Engineer: How does a binder cover a largely helical surface where leucines, isoleucines and a phenylalanine lie among charged side chains? The target is a Pseudomonas amino acid adenylation protein, or possibly one domain of it.

Target: MTTSLKPRRRRKPTKLQQGILYAAADLARFIVQVEDVAALLRRQGLADADCSDLEEMDKEQLRVLRDDFGLRLRGLD

Starting minibinder: HITPLQRDAIARIVGYLRRGVEAAKENAAELVENGISEEEGAARVAAARATVESVLSDISGILEHLPESKREFNRLANEFLSQ

Modelled complex:
Amino acid sequence: MTTSLKPRRRRKPTKLQQGILYAAADLARFIVQVEDVAALLRRQGLADADCSDLEEMDKEQLRVLRDDFGLRLRGLD
Amino acid sequence: HITPLQRDAIARIVGYLRRGVEAAKENAAELVENGISEEEGAARVAAARATVESVLSDISGILEHLPESKREFNRLANEFLSQ
Repeated sequence: MTTSLKPRRRRKPTKLQQGILYAAADLARFIVQVEDVAALLRRQGLADADCSDLEEMDKEQLRVLRDDFGLRLRGLD
Repeated sequence: HITPLQRDAIARIVGYLRRGVEAAKENAAELVENGISEEEGAARVAAARATVESVLSDISGILEHLPESKREFNRLANEFLSQ
């Protein structure tokens, strides 16, 4: 029985997309704190990514990006 | 001058992107073994590399005001892209 007719709005990130999210977290934490990191994530279609499978340390930094720049990242809590 | 913390972060940043492309290559090779054409496999790898090149370009621009960090980043990024 096919009960899921809704399109999945967001897939889990690919390994490449996970790499981009981890790179953004390191940029924001160690190098710059600028809206340009948020803009990078938006350009890559990752502003609302499901981060549930990422490492907790990286989730911590992505929470800062979400809160400070209004991203809709999920799976961080 | 670039700090040790910044140098380490730059290396990790390039490393994450390198691993992403490597994963895309492995996935494409697996799909080719399972029946997609070699041309489609190559197109998937090219798309992953194009995505990473776009991200590397964005990061280089973000580092505009940190010339030592930008130089180190570009060195590692160019080394990766030459492979």

Analyst: It has to bury nonpolar surface while accommodating the charges. This 83-residue binder does so mainly with its first two helices. Every structure and outcome discussed here is a model's prediction, not an experimental result.

Engineer: Hypothetically, would Arg12His/Ile13Lys/Val55His make this binder worse or better?

Analyst: Far worse, by prediction. On binder helix 1, Arg12 forms a salt bridge with target Asp26, and Ile13 rests against target Ala23, Asp26 and Leu27. On helix 2, Val55 meets target Ile20 and Gln44. The variant has no reliable placement, perhaps because it removes a charge pair while putting polar groups on nonpolar surface.

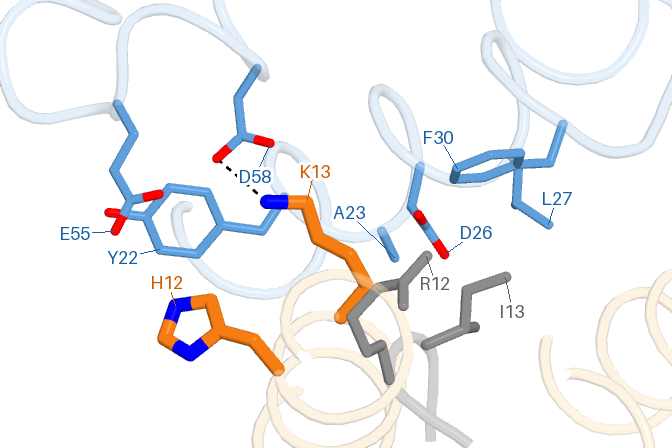
Ile13Lys and Arg12His near target Ala23, Asp26 and Leu27, with old side chains gray, new ones orange and target residues blue. These views use one predicted model apiece and draw its polar contacts as dashes; the description keeps to bonds found in a majority of the models.

Engineer: Can you tell me whether Ile13Leu/Asp58Phe/Ile59Tyr damages the interface?

Analyst: Yes, predicted binding suffers severely, and no dependable complex emerges. Besides reshaping binder position 13, this alters helix 2, where Asp58 pairs with target Arg43 and Ile59 contacts target Leu27. The aromatic replacements may be too bulky.

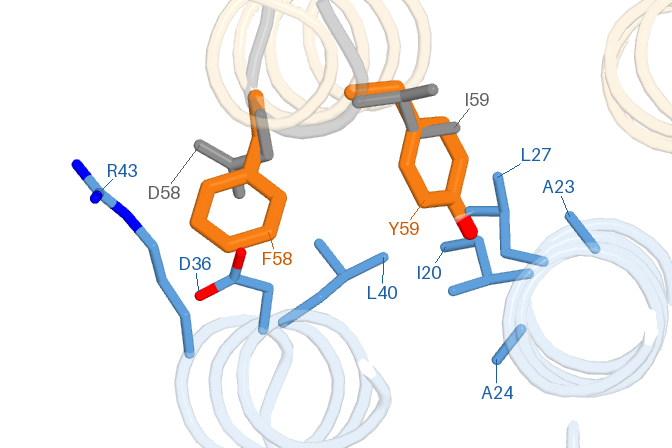
Asp58Phe and Ile59Tyr beside target Leu27, Leu40 and Arg43.

Engineer: I'm thinking about Ile13Arg/Leu17Glu/Val21Arg/Ser54Gly. Worth it?

Analyst: Probably not; binding is predicted to fall steeply, with the docking left uncertain. Binder Ile13 and Leu17 cover target Leu27 and Ile20 respectively, where burying charges would presumably be costly. Glycine could also loosen helix 2.

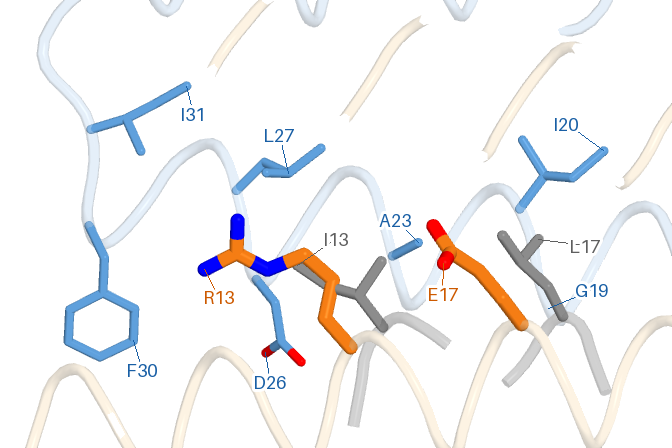
Ile13Arg and Leu17Glu with target Ile20, Ala23 and Leu27.

Engineer: Would Ile13Trp/Gly20Ile/Ile62Leu make binding worse or better?

Analyst: Far worse, in a prediction too uncertain to give new contacts. Binder Gly20 grazes target Lys15 and Leu16, while Ile62 meets target Val32, Asp36 and Leu40. All the replacements are hydrophobic, so the trouble may be shape, with added bulk holding helix 1 away.

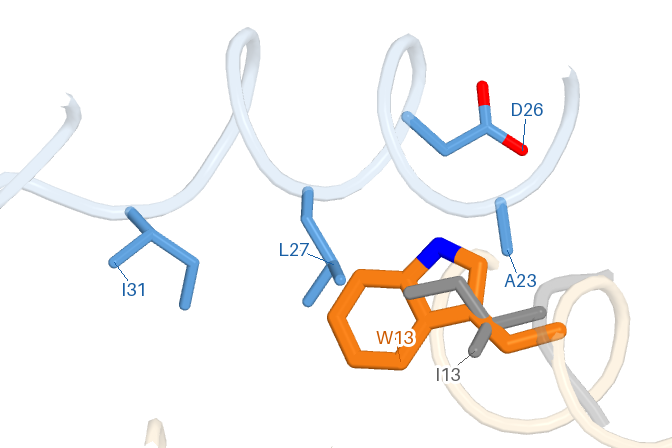
Ile13Trp among target Ala23, Asp26, Leu27 and Ile31.

Engineer: Does Ile13Leu/Gly20Gln/Ile62Leu/Leu66Asp damage the interface?

Analyst: Yes, binding is expected to suffer badly, and the binder finds no convincing position. Its loop residue Leu66 normally covers target Ile31, a poor partner for aspartate, though the other edits may share the blame.

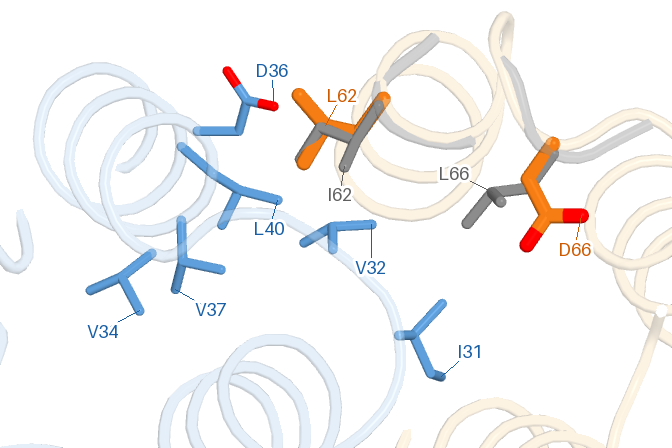
Ile62Leu and Leu66Asp near target Ile31, Val32, Asp36 and Leu40.

Engineer: Is Asp58Arg alone worth it?

Analyst: Not for binding; little change is expected. The binder's new arginine still lies against target Leu40 and also against Arg43, although neighboring positive charges replace the salt bridge. That suggests the bridge is dispensable. The starting design remains the current lead.

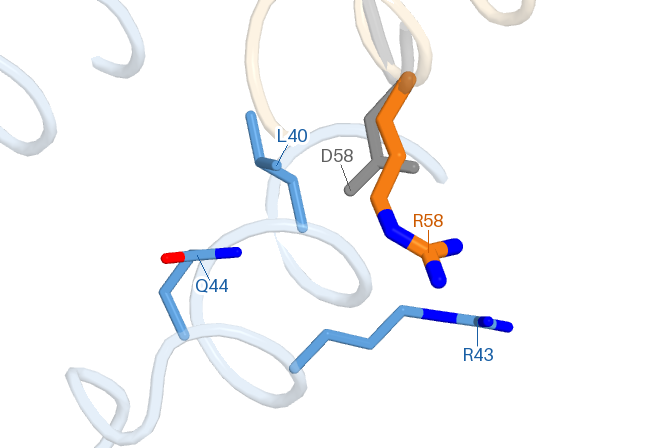
Asp58Arg with target Leu40, Arg43 and Gln44.

Engineer: Hypothetically, is Leu17Thr/Gly20Trp/Thr51Ile worse or better?

Analyst: Far worse, as modelled. Binder Thr17 loses target Ile20, Trp20 spreads over target Leu16, Gly19 and Ile20, and Ile51 keeps target Leu16. Binder Tyr16 shifts from target Gly19 toward Ala23 and Asp26, and binder Ala23 leaves target Lys15. The tryptophan may displace helix 1, but these mixed gains and losses don't clearly explain so large a drop.

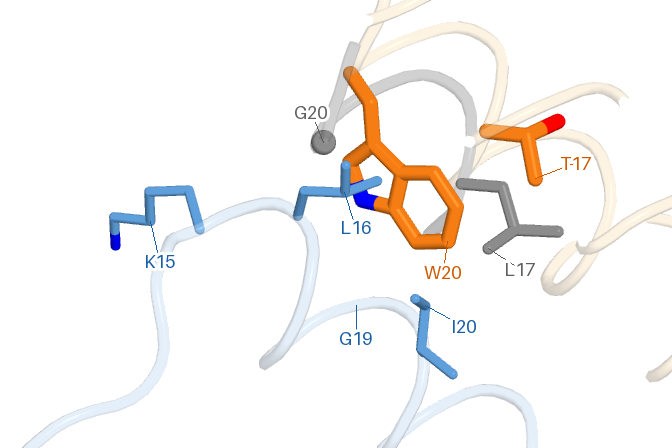
Gly20Trp and Leu17Thr beside target Leu16, Gly19 and Ile20.

Engineer: Can you tell me whether Ser69His damages the interface?

Analyst: It is predicted to benefit binding. Ser69, on binder helix 3, has no lasting target contact, whereas histidine reaches target Ile31. Binder Gln6 also gains a hydrogen bond to the backbone of target Phe30. The ring plausibly extends the covered surface, and this variant becomes the current lead.

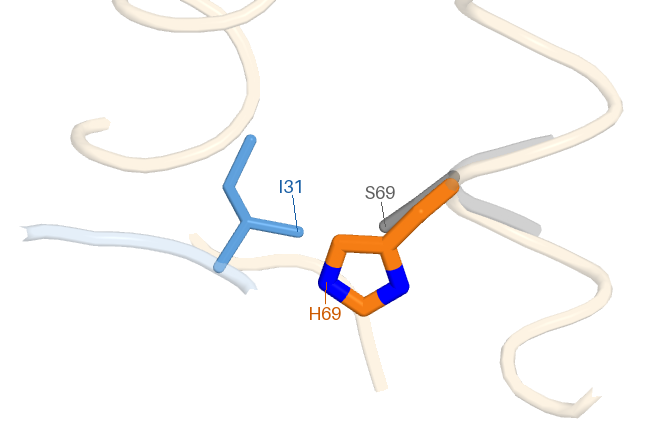
Ser69His next to target Ile31.

Engineer: I'm thinking about Ala9Leu/Arg12His/Ile13Leu/Ile62Lys on top of that. Worth it?

Analyst: Probably not; predicted binding falls sharply, with no trustworthy arrangement. Leucine may crowd target Phe30 where binder Ala9 fits, and lysine brings a charge toward target Val32 and Leu40, despite Asp36 being nearby. The edits at binder positions 12 and 13 could contribute too.

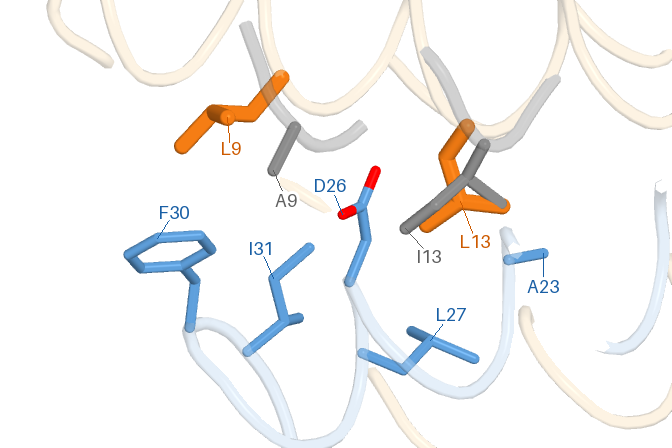
Ile13Leu and Ala9Leu near target Leu27, Phe30 and Ile31.

Engineer: Would Ala23Trp/Ile62Leu/Glu64Asp make it worse or better?

Analyst: Better, by prediction. On binder helix 1, Trp23 keeps target Lys15 and adds Thr14. Binder Leu62 holds target Val32 and Asp36 but loses Leu40, while loop position 64 has no steady contact either way. Binder Asp58 gains a hydrogen bond to target Gln44, and His69 loses target Ile31. No single edit can take the credit, and all three join the current lead.

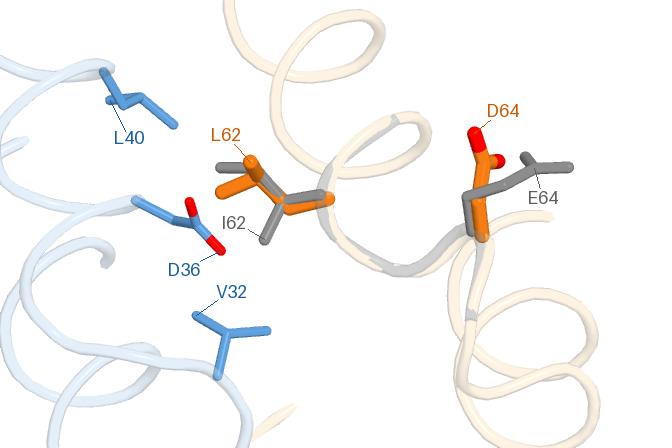
Ile62Leu and Glu64Asp with target Val32, Asp36 and Leu40.

Engineer: Does Ile13Lys/Tyr16Val/Gly20Ala harm the interface?

Analyst: Yes, computed binding suffers greatly, leaving the new contacts unknown. Binder Tyr16 lies along target Gly19, Tyr22 and Ala23, a stretch valine probably cannot span. Lysine at binder position 13 again brings charge toward target Leu27.

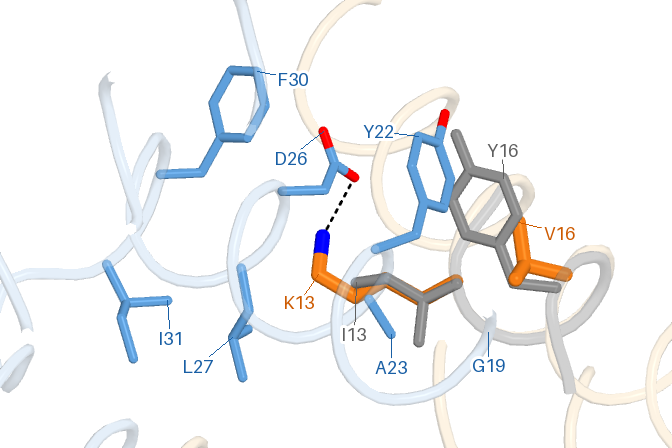
Ile13Lys and Tyr16Val beside target Gly19, Tyr22, Ala23 and Leu27.

Engineer: What about Ala48Phe? Worth it?

Analyst: Not for binding; no real change is expected. Ala48 on binder helix 2 only brushes target Leu16, and phenylalanine makes fuller contact. That spot may be too peripheral to matter, and the edit isn't kept.

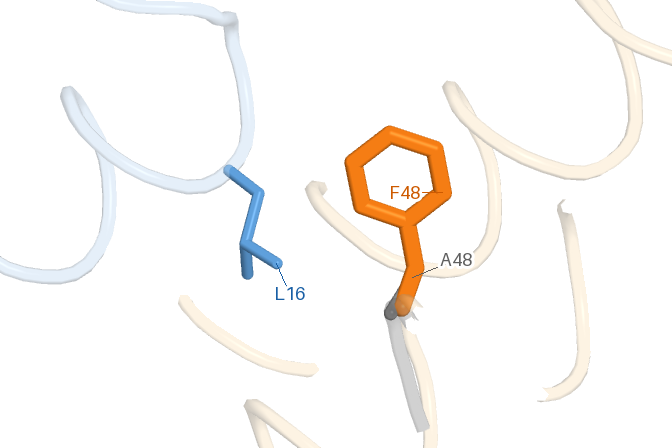
Ala48Phe next to target Leu16.

Engineer: Would Ile13Thr/Val52Ser/Val55Leu/Asp58Ser leave it worse or better?

Analyst: Worse, the prediction says. Binder Thr13 keeps target Ala23 but loses Asp26 and Leu27. On helix 2, Ser52 only skims target Leu16, and Ser58 gives up the polar bonds to target Arg43 and Gln44. Binder Leu55 adds target Leu40, apparently too little to offset the smaller, polar replacements.

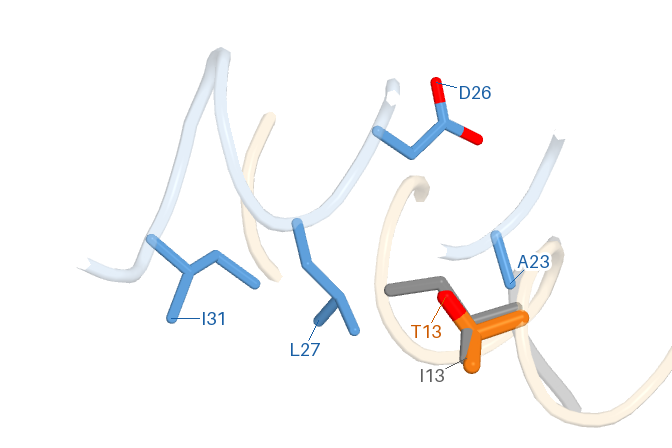
Ile13Thr among target Ala23, Asp26 and Leu27.

Engineer: Can you tell me whether Arg12Tyr damages the interface?

Analyst: Predicted binding holds about level. Tyrosine loses the salt bridge and scarcely reaches target Asp26, while binder Leu5 picks up target Phe30. Either that compensates or the bridge contributes little. The current lead keeps Arg12.

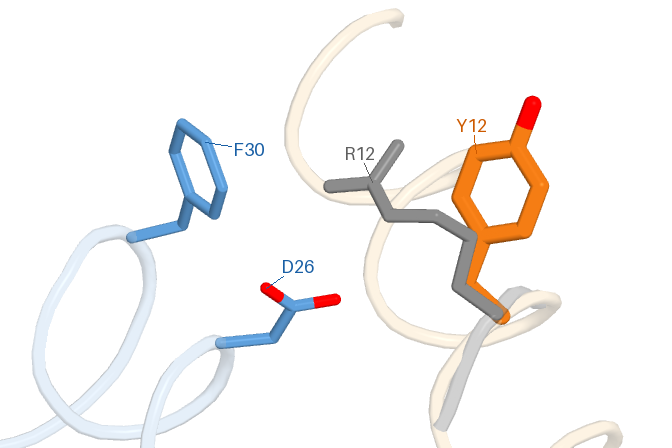
Arg12Tyr near target Asp26 and Phe30.

Engineer: I'm considering Leu17Ala. Worth it?

Analyst: Not for binding, which is expected to stay about the same. Alanine falls short of target Ile20, while binder Leu62 gains target Leu40. The Leu17 contact seems expendable on its own, but the current lead is unchanged.

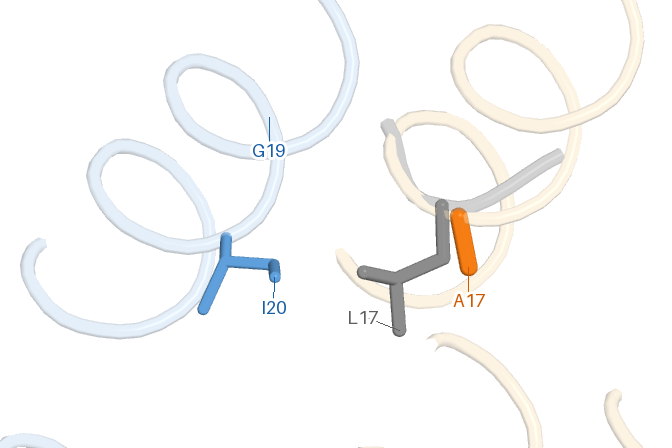
Leu17Ala beside target Gly19 and Ile20.

Engineer: Hypothetically, would Arg12Lys/Leu17Gly/Asp58Asn/Leu62Gly be worse or better?

Analyst: Far worse by prediction, with no credible bound structure. The glycines remove side chains that cover target Ile20, Val32 and Asp36, and may destabilize both binder helices. Asparagine also removes the charge facing target Arg43, though Asp58Arg suggests that matters less.

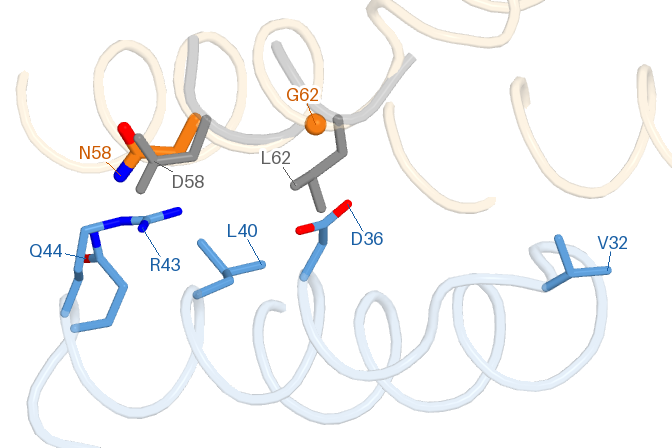
Asp58Asn and Leu62Gly with target Val32, Asp36 and Arg43.

Engineer: Does Leu5Gln/Trp23Ser/Val52Ala/Ser57Arg damage the interface?

Analyst: No, it is predicted to benefit binding, and it becomes the current lead. Binder Ser23 keeps target Lys15 but loses Thr14, and Ala52 draws back from target Leu16. Binder positions 5 and 57 have no persistent target contact before or after. The contacts don't explain this gain.

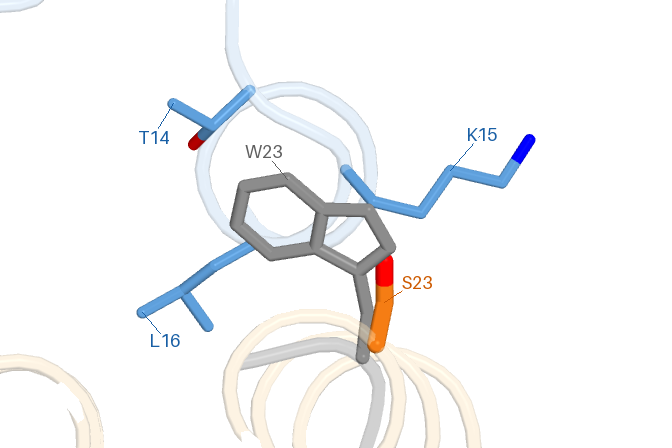
Trp23Ser near target Thr14, Lys15 and Leu16.

Engineer: Is Ala48Met worth it?

Analyst: Not for binding; essentially no change is predicted. Methionine reaches target Thr14 and Leu16, where alanine only grazes Leu16. As with phenylalanine, more contact here seems to bring no advantage, so alanine stays.

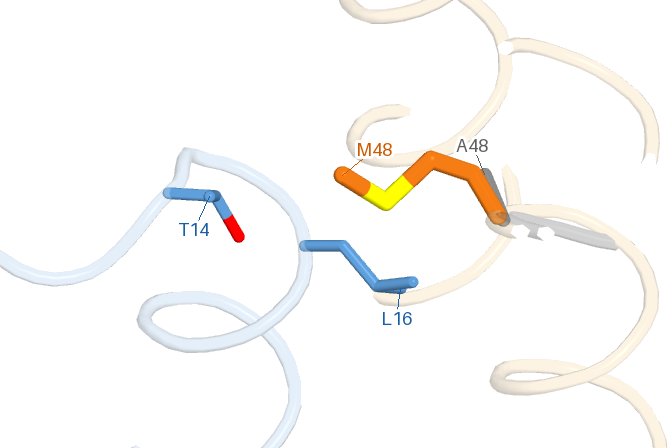
Ala48Met beside target Thr14 and Leu16.

Engineer: Which design ranks highest overall?

Analyst: The one carrying Leu5Gln/Ala23Ser/Val52Ala/Ser57Arg/Ile62Leu/Glu64Asp/Ser69His relative to the start. Its predicted binding is far better, and its interface is modelled with confidence.

Final sequence: HITPQQRDAIARIVGYLRRGVESAKENAAELVENGISEEEGAARVAAARATAESVLRDISGLLDHLPEHKREFNRLANEFLSQ

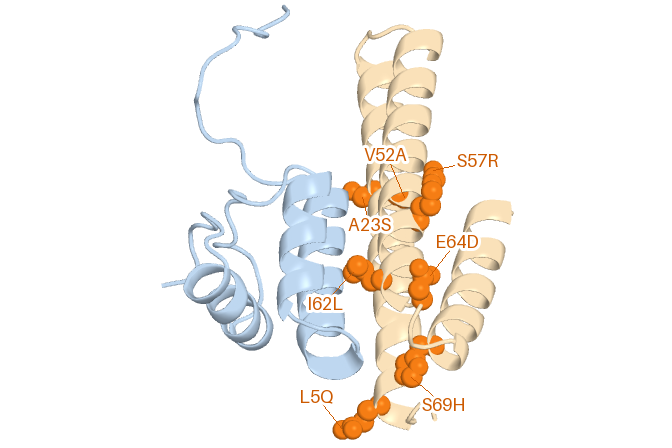
The whole final complex, with the target pale blue, the binder pale orange and side chains that differ from the start as orange spheres.

Engineer: So what does this target want from a binder?

Analyst: The predictions favor a closely fitted, mostly nonpolar face. On binder helix 1, Ala9 and Ile10 meet target Phe30 and Ile31, Ile13 covers target Ala23 and Leu27, and the Tyr16 ring lies along target Gly19 and Tyr22. Every trial replacing Ile13 fares worse, although none changes it alone. On helix 2, medium aliphatic side chains at 55, 59 and 62 cover target Ile20, Leu27 and Val32, with isoleucine or leucine acceptable at 62.

Around that face, binder Gln6 hydrogen-bonds to the target Phe30 backbone, and Ser54 and Asp58 to target Gln44. Histidine at binder position 69 is the only edit favored in isolation, though its contact doesn't persist. The salt bridges from binder Arg12 and Asp58 each appear replaceable, and extra bulk at 48 brings no predicted gain. Judging from combined edits, the predictions disfavor charges on the nonpolar face, large residues at binder position 20, and glycines in place of helical contact residues.